# Reshaping a minibinder for a Clostridium DUF4097 protein

The starting design is an 84-residue minibinder that lays two strands against its target, a DUF4097 domain-containing protein from Clostridium. All structures and binding effects described here are computed; nothing has been measured.

Target sequence: MKNSSGNFDLKGKSGKVIVDYKEFENQNINIETLSGSVTLELPRTAEFFIEAETSSGKFQTDFPIKMAEDTDKRNIRGEVGGKNNKVSIKTSSGSMKILKK

Starting binder: LSKNEIILELGDDKDDYSDDDRFKIKVVIKDGNLSFKIEFKKGKYILVIEYDPKKNYLKAELKDKKDKSKILDEFEITYKINSN

This is the structural model for those sequences.
């Protein structure tokens, strides 16, 4: 279908949410939860900048992330390919997953 | 019939979804549209959904069956599209 830009914003507490993008170009994703788990399912060819922040949660991905030099276990910054898309996920203690389809 | 309320029962039944999360929802972004699918089991709660497909807006509230004024969990999604 035609290309367009999009801004996705999710604010939640403790539920389980899976977000599935069938096409992923020129997209900005902002997800903020307290203790819920978030799974973002993207096309295997996806390219994006990622910022993931948590106090005591964990981050998991099967994309090959080039990590920024100031990344640590609670503040992940990096990119997969180029910065075509932007992904920001913040949680206090939930799990965060970015997975290939 | 302008209601956009969906009531789901969520529970801790003994199946493949035995994690007792209060609700599970899958949100699908395709062709500039936000849609969703809810997985649910027998339960003790009510999940109230507000959905406006023209605005790409989705809000879910988990409520206690015994006290529907009490919001136990919630999330809110907006998806704004810009086209050339």
């Amino acid at each position: 279908m035609k290309n367009s830009s999009g801004n996705f914003d999710l604010k939640g507490k403790s539920g389980k949410v899976i977000v599935d993008y069938k096409e992923f170009e020129n997209q900005n994703i902002n997800i903020e939860t307290l203790s819920g788990s978030v799974t973002l399912e993207l096309p295997r060819t996806a390219e994006f900048f990622i910022e993931a922040e948590t106090s005591s949660g964990k981050f998991q991905t099967d994309f090959p992330i080039k990590m920024a030099e100031d990344t640590d276990k609670r503040n992940i910054r990096g990119e997969v390919g180029g910065k075509n898309n932007k992904v920001s996920i913040k949680t206090s203690s939930g799990s965060m997953k970015i997975l290939k389809k | 019939l302008s209601k956009n309320e969906i009531i789901l029962e969520l529970g801790d039944d003994k199946d493949d979804y035995s994690d007792d999360d209060r609700f599970k929802i899958k949100v699908v972004i395709k062709d500039g549209n936000l849609s969703f699918k809810i997985e649910f089991k027998k339960g003790k709660y009510i999940l109230v959904i507000e959905y406006d497909p023209k605005k790409n807006y989705l809000k879910a509230e988990l409520k206690d069956k015994k006290d529907k004024s009490k919001i136990l969990d919630e999330f809110e999604i907006t998806y704004k599209i810009n086209s050339n």

The binder's second strand forms backbone hydrogen bonds along target Lys16 to Lys22, while its sixth pairs with the stretch from target Ser5 to Lys13. Binder Ile25, Val27, Ile29 and Ile77 cover a hydrophobic patch comprising target Phe8, Leu10, Val17 and Tyr21. Each step substitutes binder residues in the running best, initially this design, and is compared with it.

## Step 1: Asp19→Ser + Phe23→Thr + Asp73→Ala + Asn82→Val

Binder Asp73 hydrogen-bonds to the target's Ser14–Gly15 loop. Phe23 rests on target Gly15 and pairs with Lys16, Asn82 pairs with target Ser5, and Asp19 has no lasting contact.

Predicted binding is far weaker. The binder adopts a different pose, with none of the new residues holding the target. Removing several anchors at once is the likely cause.

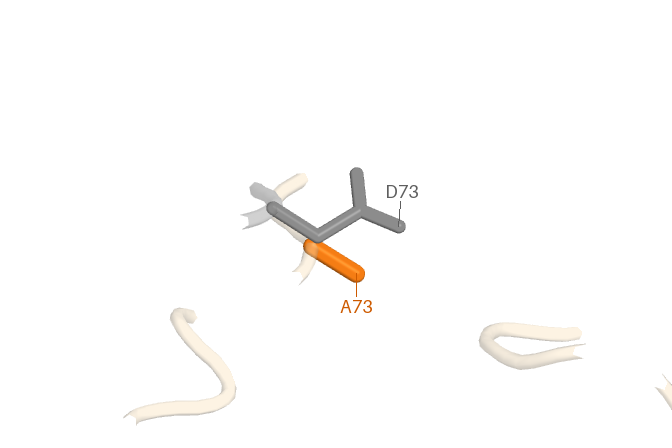
Asp73→Ala, with no target residue near enough to draw; close-ups show old side chains in gray, new ones in orange and target residues in blue. Only one of the repeated predictions is pictured each time, with dashes for its possible hydrogen bonds; the description keeps to bonds found in a majority of the models.

## Step 2: Lys26→Pro + Lys30→Leu + Asp31→Glu + Asp73→Glu

Binder Lys26 lies on target Ile18 and forms salt bridges to Asp20 and Glu41. Lys30 touches target Lys22, Asp31 bonds to target Glu23, and Asp73 holds the target loop.

The variant ranks far worse. The pose shifts, bringing in the binder's first strand, but Glu73 only grazes the loop and the other substituted positions lose contact. Proline, lacking an amide hydrogen, probably also disturbs the second strand.

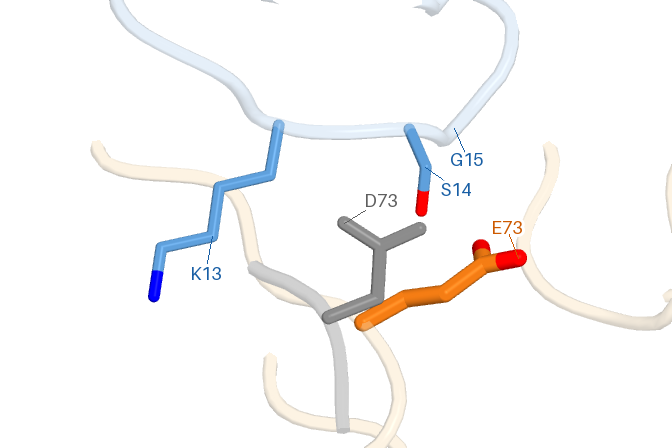
Asp73→Glu beside target Lys13, Ser14 and Gly15.

## Step 3: Ile81→Tyr

Binder Ile81, in the sixth strand, only brushes target Ser4, Ser5 and Gly6.

This substitution is predicted to be helpful and is carried forward. Tyr81 packs against target Ser4, its broad ring plausibly covering these small residues better. The pose also shifts: binder Ile25 leaves target Lys16 and Val17, while first-strand Asn4 and Glu5 engage target Asp20 to Lys22. A similar shift occurs in step 2, so it alone does not ensure a gain.

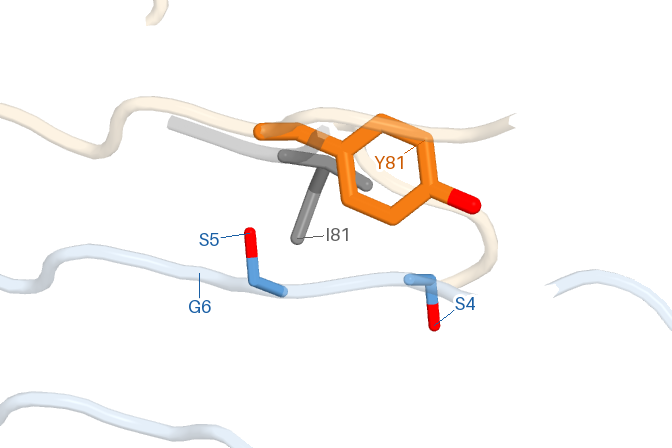
Ile81→Tyr beside target Ser4, Ser5 and Gly6.

## Step 4: Ile7→Leu + Phe75→Lys + Tyr79→Gln

Binder Ile7 pairs with target Ile18. Phe75 nestles among target Leu10, Gly12, Gly15 and Val17, and Tyr79 covers target Gly6 to Phe8.

Computed binding drops sharply, and no reliable pose emerges. Replacing two rings with polar side chains probably strips the hydrophobic patch of its cover.

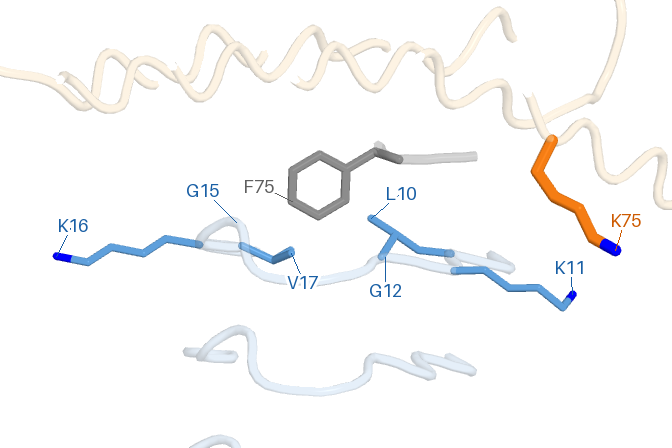
Phe75→Lys, overlaid on the earlier pose, with target Leu10, Gly12, Gly15 and Val17.

## Step 5: Ile29→Leu + Glu76→Ala + Ile77→Val + Thr78→Ser

Binder Ile29 and Ile77 touch target Phe8, with Ile77 also reaching Leu10. Glu76 and Thr78 pair with target Lys11 and Asp9.

The set is predicted to be harmless but brings no gain, so it is dropped. These contacts all survive, and Leu29 adds target Tyr21. The packing residues stay aliphatic and the other two bond through their backbones, which likely explains the tolerance.

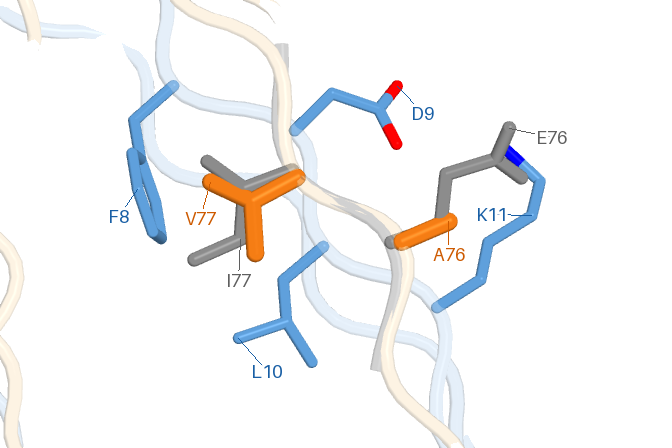
Ile77→Val and Glu76→Ala along target Phe8 to Lys11.

## Step 6: Ile6→Val + Asp13→Pro + Phe40→Lys

Binder Ile6 packs against target Phe8 and Val19; Asp13 and Phe40 have no regular partner on the target.

Predicted binding is stronger, and all three join the running best. Val6 keeps the same partners, Pro13 skims target Ser14, and Lys40 stays clear. Binder Asp73 even loses a hydrogen bond to Ser14, so the contacts leave the gain unexplained.

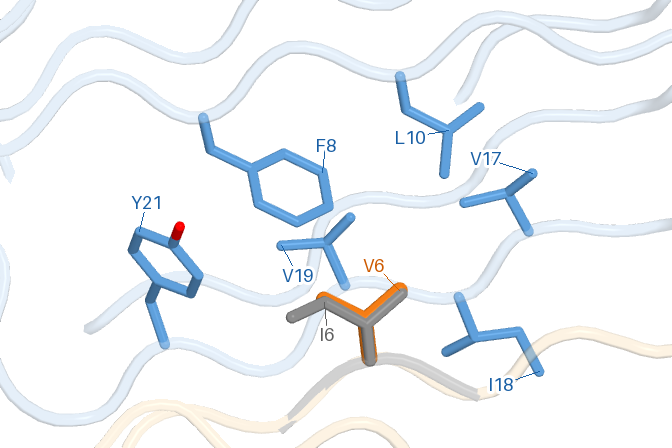
Ile6→Val among target Phe8, Val17, Val19 and Tyr21.

## Step 7: Leu8→Phe + Glu74→Met + Phe75→Leu

Binder Leu8 sits on target Val17, Glu74 forms a salt bridge with target Lys13, and Phe75 fills the space between target Leu10 and Val17.

This combination ranks worse. Met74 keeps its backbone bond but cannot form the salt bridge, and Leu75 reaches only target Leu10. Binder Phe8 extends to target Gly15, apparently without making up for these losses.

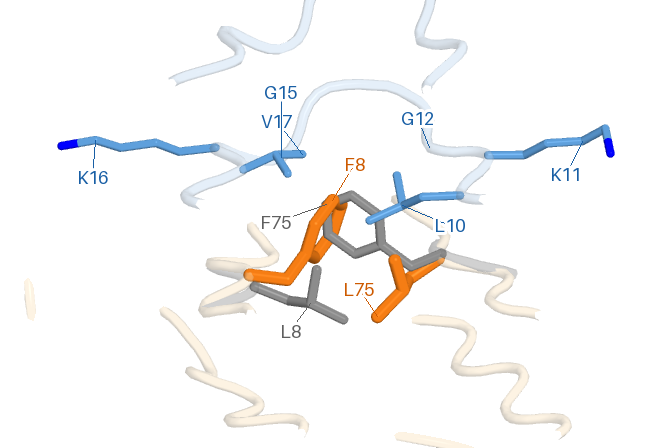
Phe75→Leu and Leu8→Phe near target Leu10, Gly12, Gly15 and Val17.

## Step 8: Ala60→Pro

Binder Ala60 lies in the fifth strand, off the interface.

Computed binding is essentially unchanged, and the substitution is not kept. Pro60 makes no target contact either, although binder Glu74 loses its backbone bond to target Lys13.

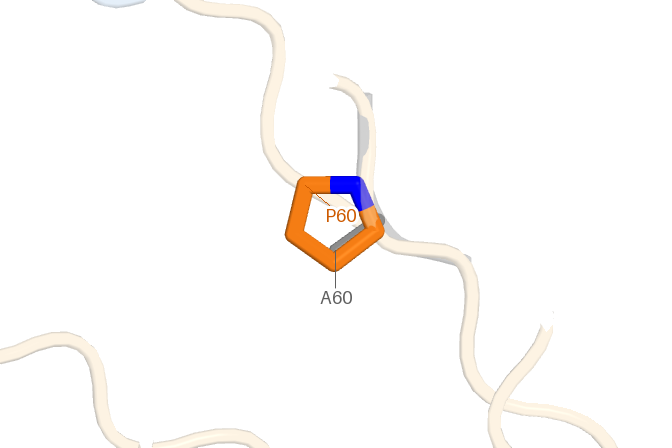
Ala60→Pro, with no target residue within drawing range.

## Step 9: Lys30→Phe

In the current pose, binder Lys30 no longer holds the target.

The substitution is predicted to be harmful. Phe30 finds no partner, so the effect seems indirect. Binder Ile29 leaves target Phe8 as Tyr51 moves onto it, and binder Glu9 stops packing against target Lys16.

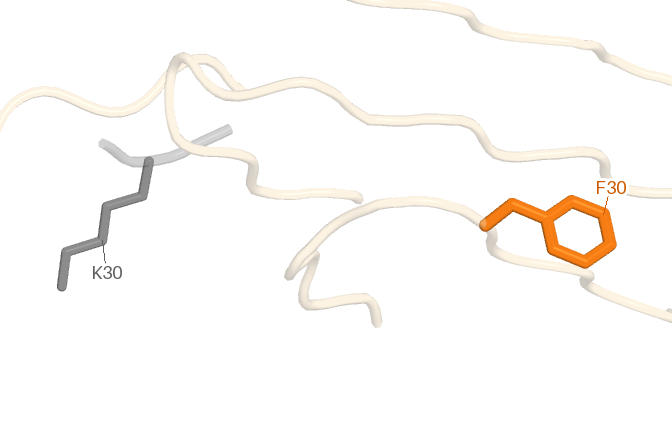
Lys30→Phe, with no target residue close enough to show.

## Step 10: Lys3→Ser + Lys24→Ile + Glu39→Leu + Lys44→Pro

Binder Lys3 lightly touches target Asp20 and Lys22; the other three make no persistent contact.

Computed binding goes up, and this becomes the running best. Ser3 merely grazes target Lys22, and the rest stay off the interface. Isoleucine suits strands and proline can stiffen loops, so the fold may benefit, but no single substitution can be credited.

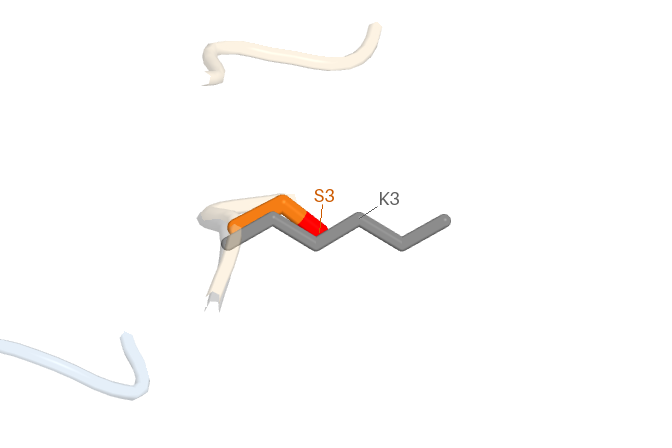
Lys3→Ser, with no target residue near enough to appear.

## Step 11: Leu8→Ala + Glu9→Lys + Glu76→Ile

Binder Leu8 covers target Val17, Glu9 pairs with and leans on target Lys16, and Glu76 pairs with target Lys11.

Predicted binding is weaker. Ala8 makes only glancing contacts, and Lys9 pairs with target Ile18 instead, suggesting a slipped strand. Ile76 keeps its bond, but binder Phe75 loses target Leu10. Lost bulk and a positive charge near target Lys16 may both contribute.

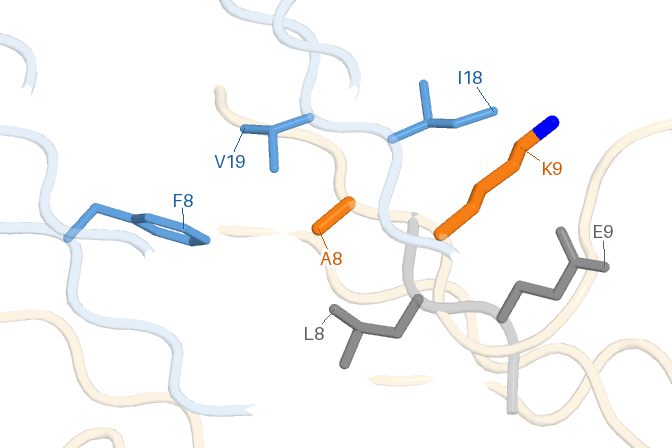
Glu9→Lys and Leu8→Ala with target Phe8, Ile18 and Val19.

## Step 12: Leu8→Tyr + Glu9→Gln + Phe75→Lys

Binder Leu8 and Phe75 both pack against target Val17, while Glu9 lies along target Lys16.

The design ranks far worse and cannot be placed on the target with confidence. Phe75→Lys is shared with step 4, making a charge in this nonpolar site the leading suspect, though it is never tested alone.

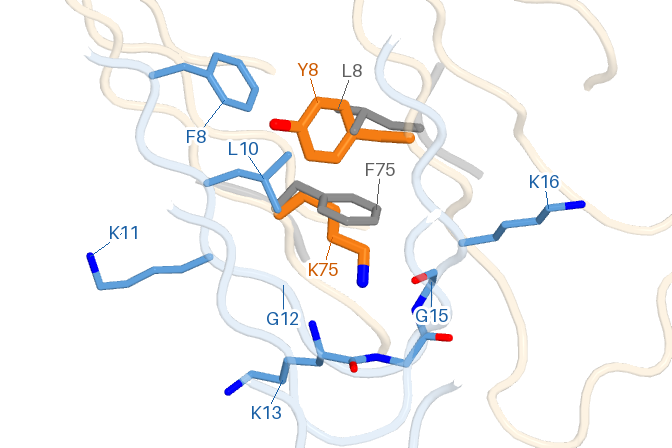
Phe75→Lys and Leu8→Tyr, overlaid on the earlier pose, with target Phe8 and Leu10 to Lys16.

## Step 13: Asn84→His

The binder's C-terminal Asn84 forms a backbone bond with target Asn3.

The ranking hardly moves, and the running best stands. His84 retains only a faint contact with target Asn3, suggesting that this terminal bond contributes little.

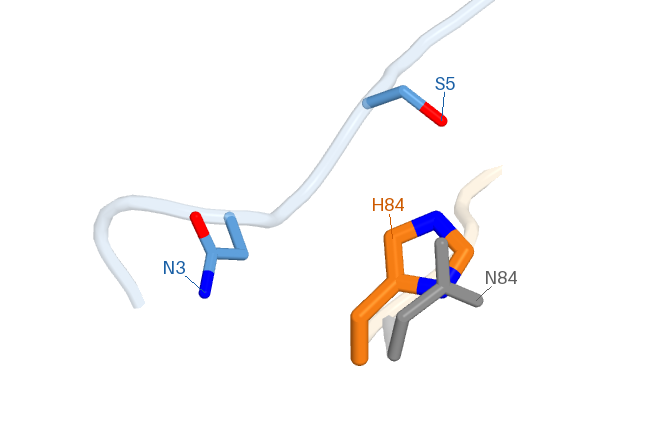
Asn84→His near target Asn3 and Ser5.

## Step 14: Asn4→Arg + Val6→Ile + Glu9→Tyr + Ile46→Ser

Binder Asn4 rests on target Tyr21 and bonds to the backbone of Lys22. Val6 touches target Phe8 and Val19, Glu9 flanks target Lys16, and Ile46 is off the interface.

Computed binding goes down. Arg4 trades the Lys22 bond for one to target Gln27, Ile6 keeps its partners, and Tyr9 adds target Ile18. The cost may lie in that trade, the lost negative charge, or a fold loosened by Ser46.

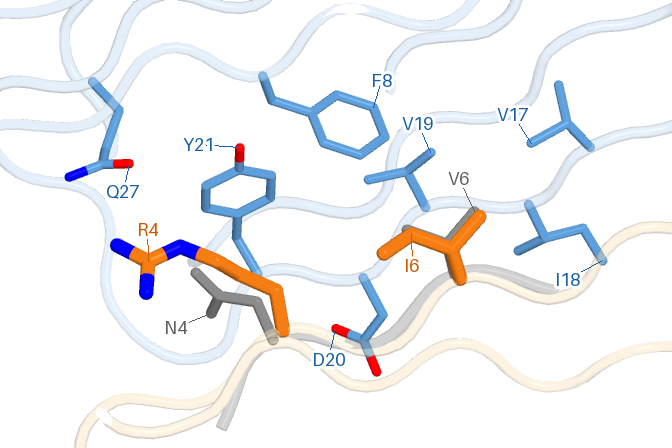
Val6→Ile and Asn4→Arg with target Phe8, Val19, Tyr21 and Gln27.

## Step 15: Ser2→Asn + Asn4→Glu + Glu9→Phe

Binder Ser2 touches target Lys22 and hydrogen-bonds to Glu23, Asn4 bonds to the target's Lys22 backbone, and Glu9 adjoins target Lys16.

Together these are predicted to be harmful. Asn2 disengages, and Glu4 stays on target Tyr21 but cannot donate the hydrogen bond. Phe9 gains target Ile18 and binder Ser3 pairs with target Lys22, seemingly too little to compensate.

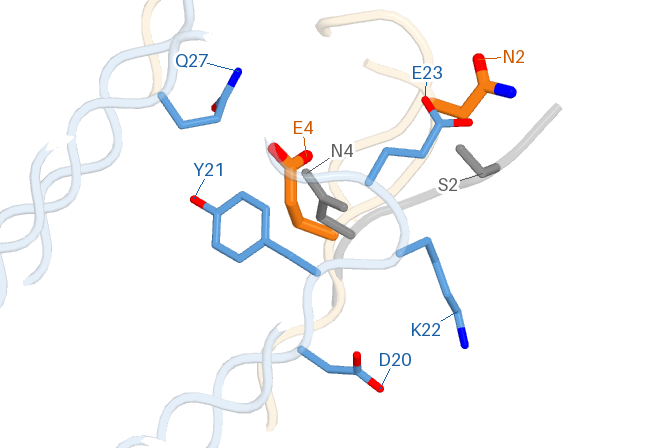
Asn4→Glu and Ser2→Asn near target Asp20 to Glu23.

## Step 16: Glu9→Tyr + Phe75→Ile + Glu76→Phe + Asn84→Gly

Binder Glu9, Glu76 and Asn84 pair with target Lys16, Lys11 and Asn3, respectively, while Phe75 spans target Leu10 to Val17.

The variant ranks worse. Tyr9 keeps its contacts, Phe76 adds packing against target Lys11, and Gly84 loses its bond. Like leucine in step 7, Ile75 reaches only target Leu10, probably leaving the site underfilled.

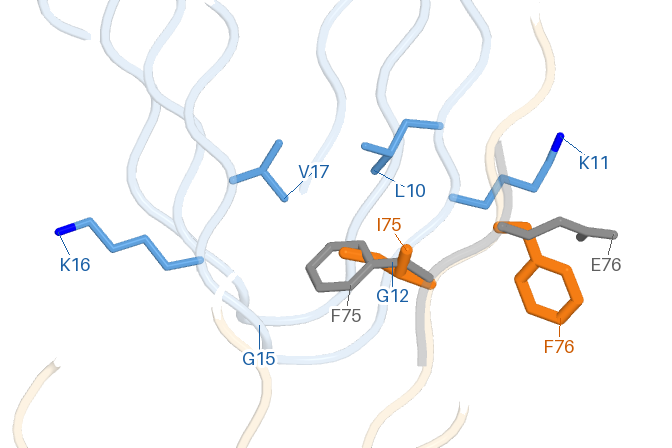
Phe75→Ile and Glu76→Phe with target Leu10, Lys11, Gly12, Gly15 and Val17.

## The resulting design

The best design comes from step 10 and carries the substitutions of steps 3, 6 and 10. It ranks far better than the start, with a confidently predicted interface.

Final binder: LSSNEVILELGDPKDDYSDDDRFIIKVVIKDGNLSFKILKKKGPYILVIEYDPKKNYLKAELKDKKDKSKILDEFEITYKYNSN

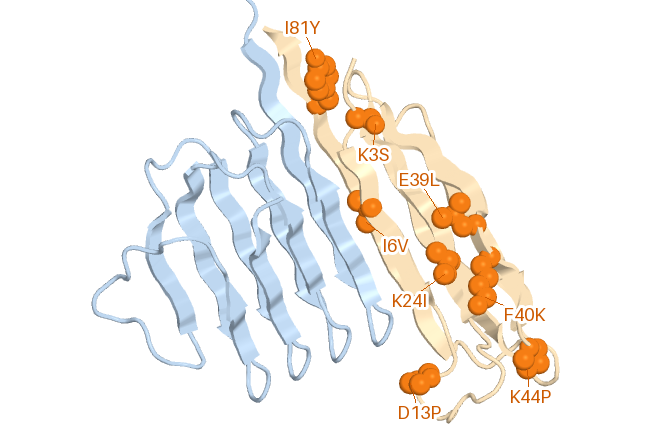
The final complex, with the target in pale blue, the binder in pale orange and substituted side chains as orange spheres.

## What the target wants

The predictions favor two paired strands: binder positions 5 to 9 along target Asp20 to Lys16, and 74 to 84 along target Lys13 to Asn3. Nonpolar binder residues at 6, 8, 29 and 77 cover target Phe8, Leu10, Val17 and Val19. Rings suit binder positions 75, 79 and 81, where they lie over glycine- and serine-rich surface, although only Tyr81 is supported by a lone substitution.

At the edges, the predictions favor short polar side chains, namely binder Ser2, Asn4 and Asp73, along with Glu9 and Glu74 beside target lysines. Binder positions 76, 78 and 84 appear tolerant. The changes to avoid are charging or shrinking binder Phe75, replacing Leu8 or Glu9, and putting phenylalanine at 30. Every variant with one of these ranks worse, though only the last is tested alone.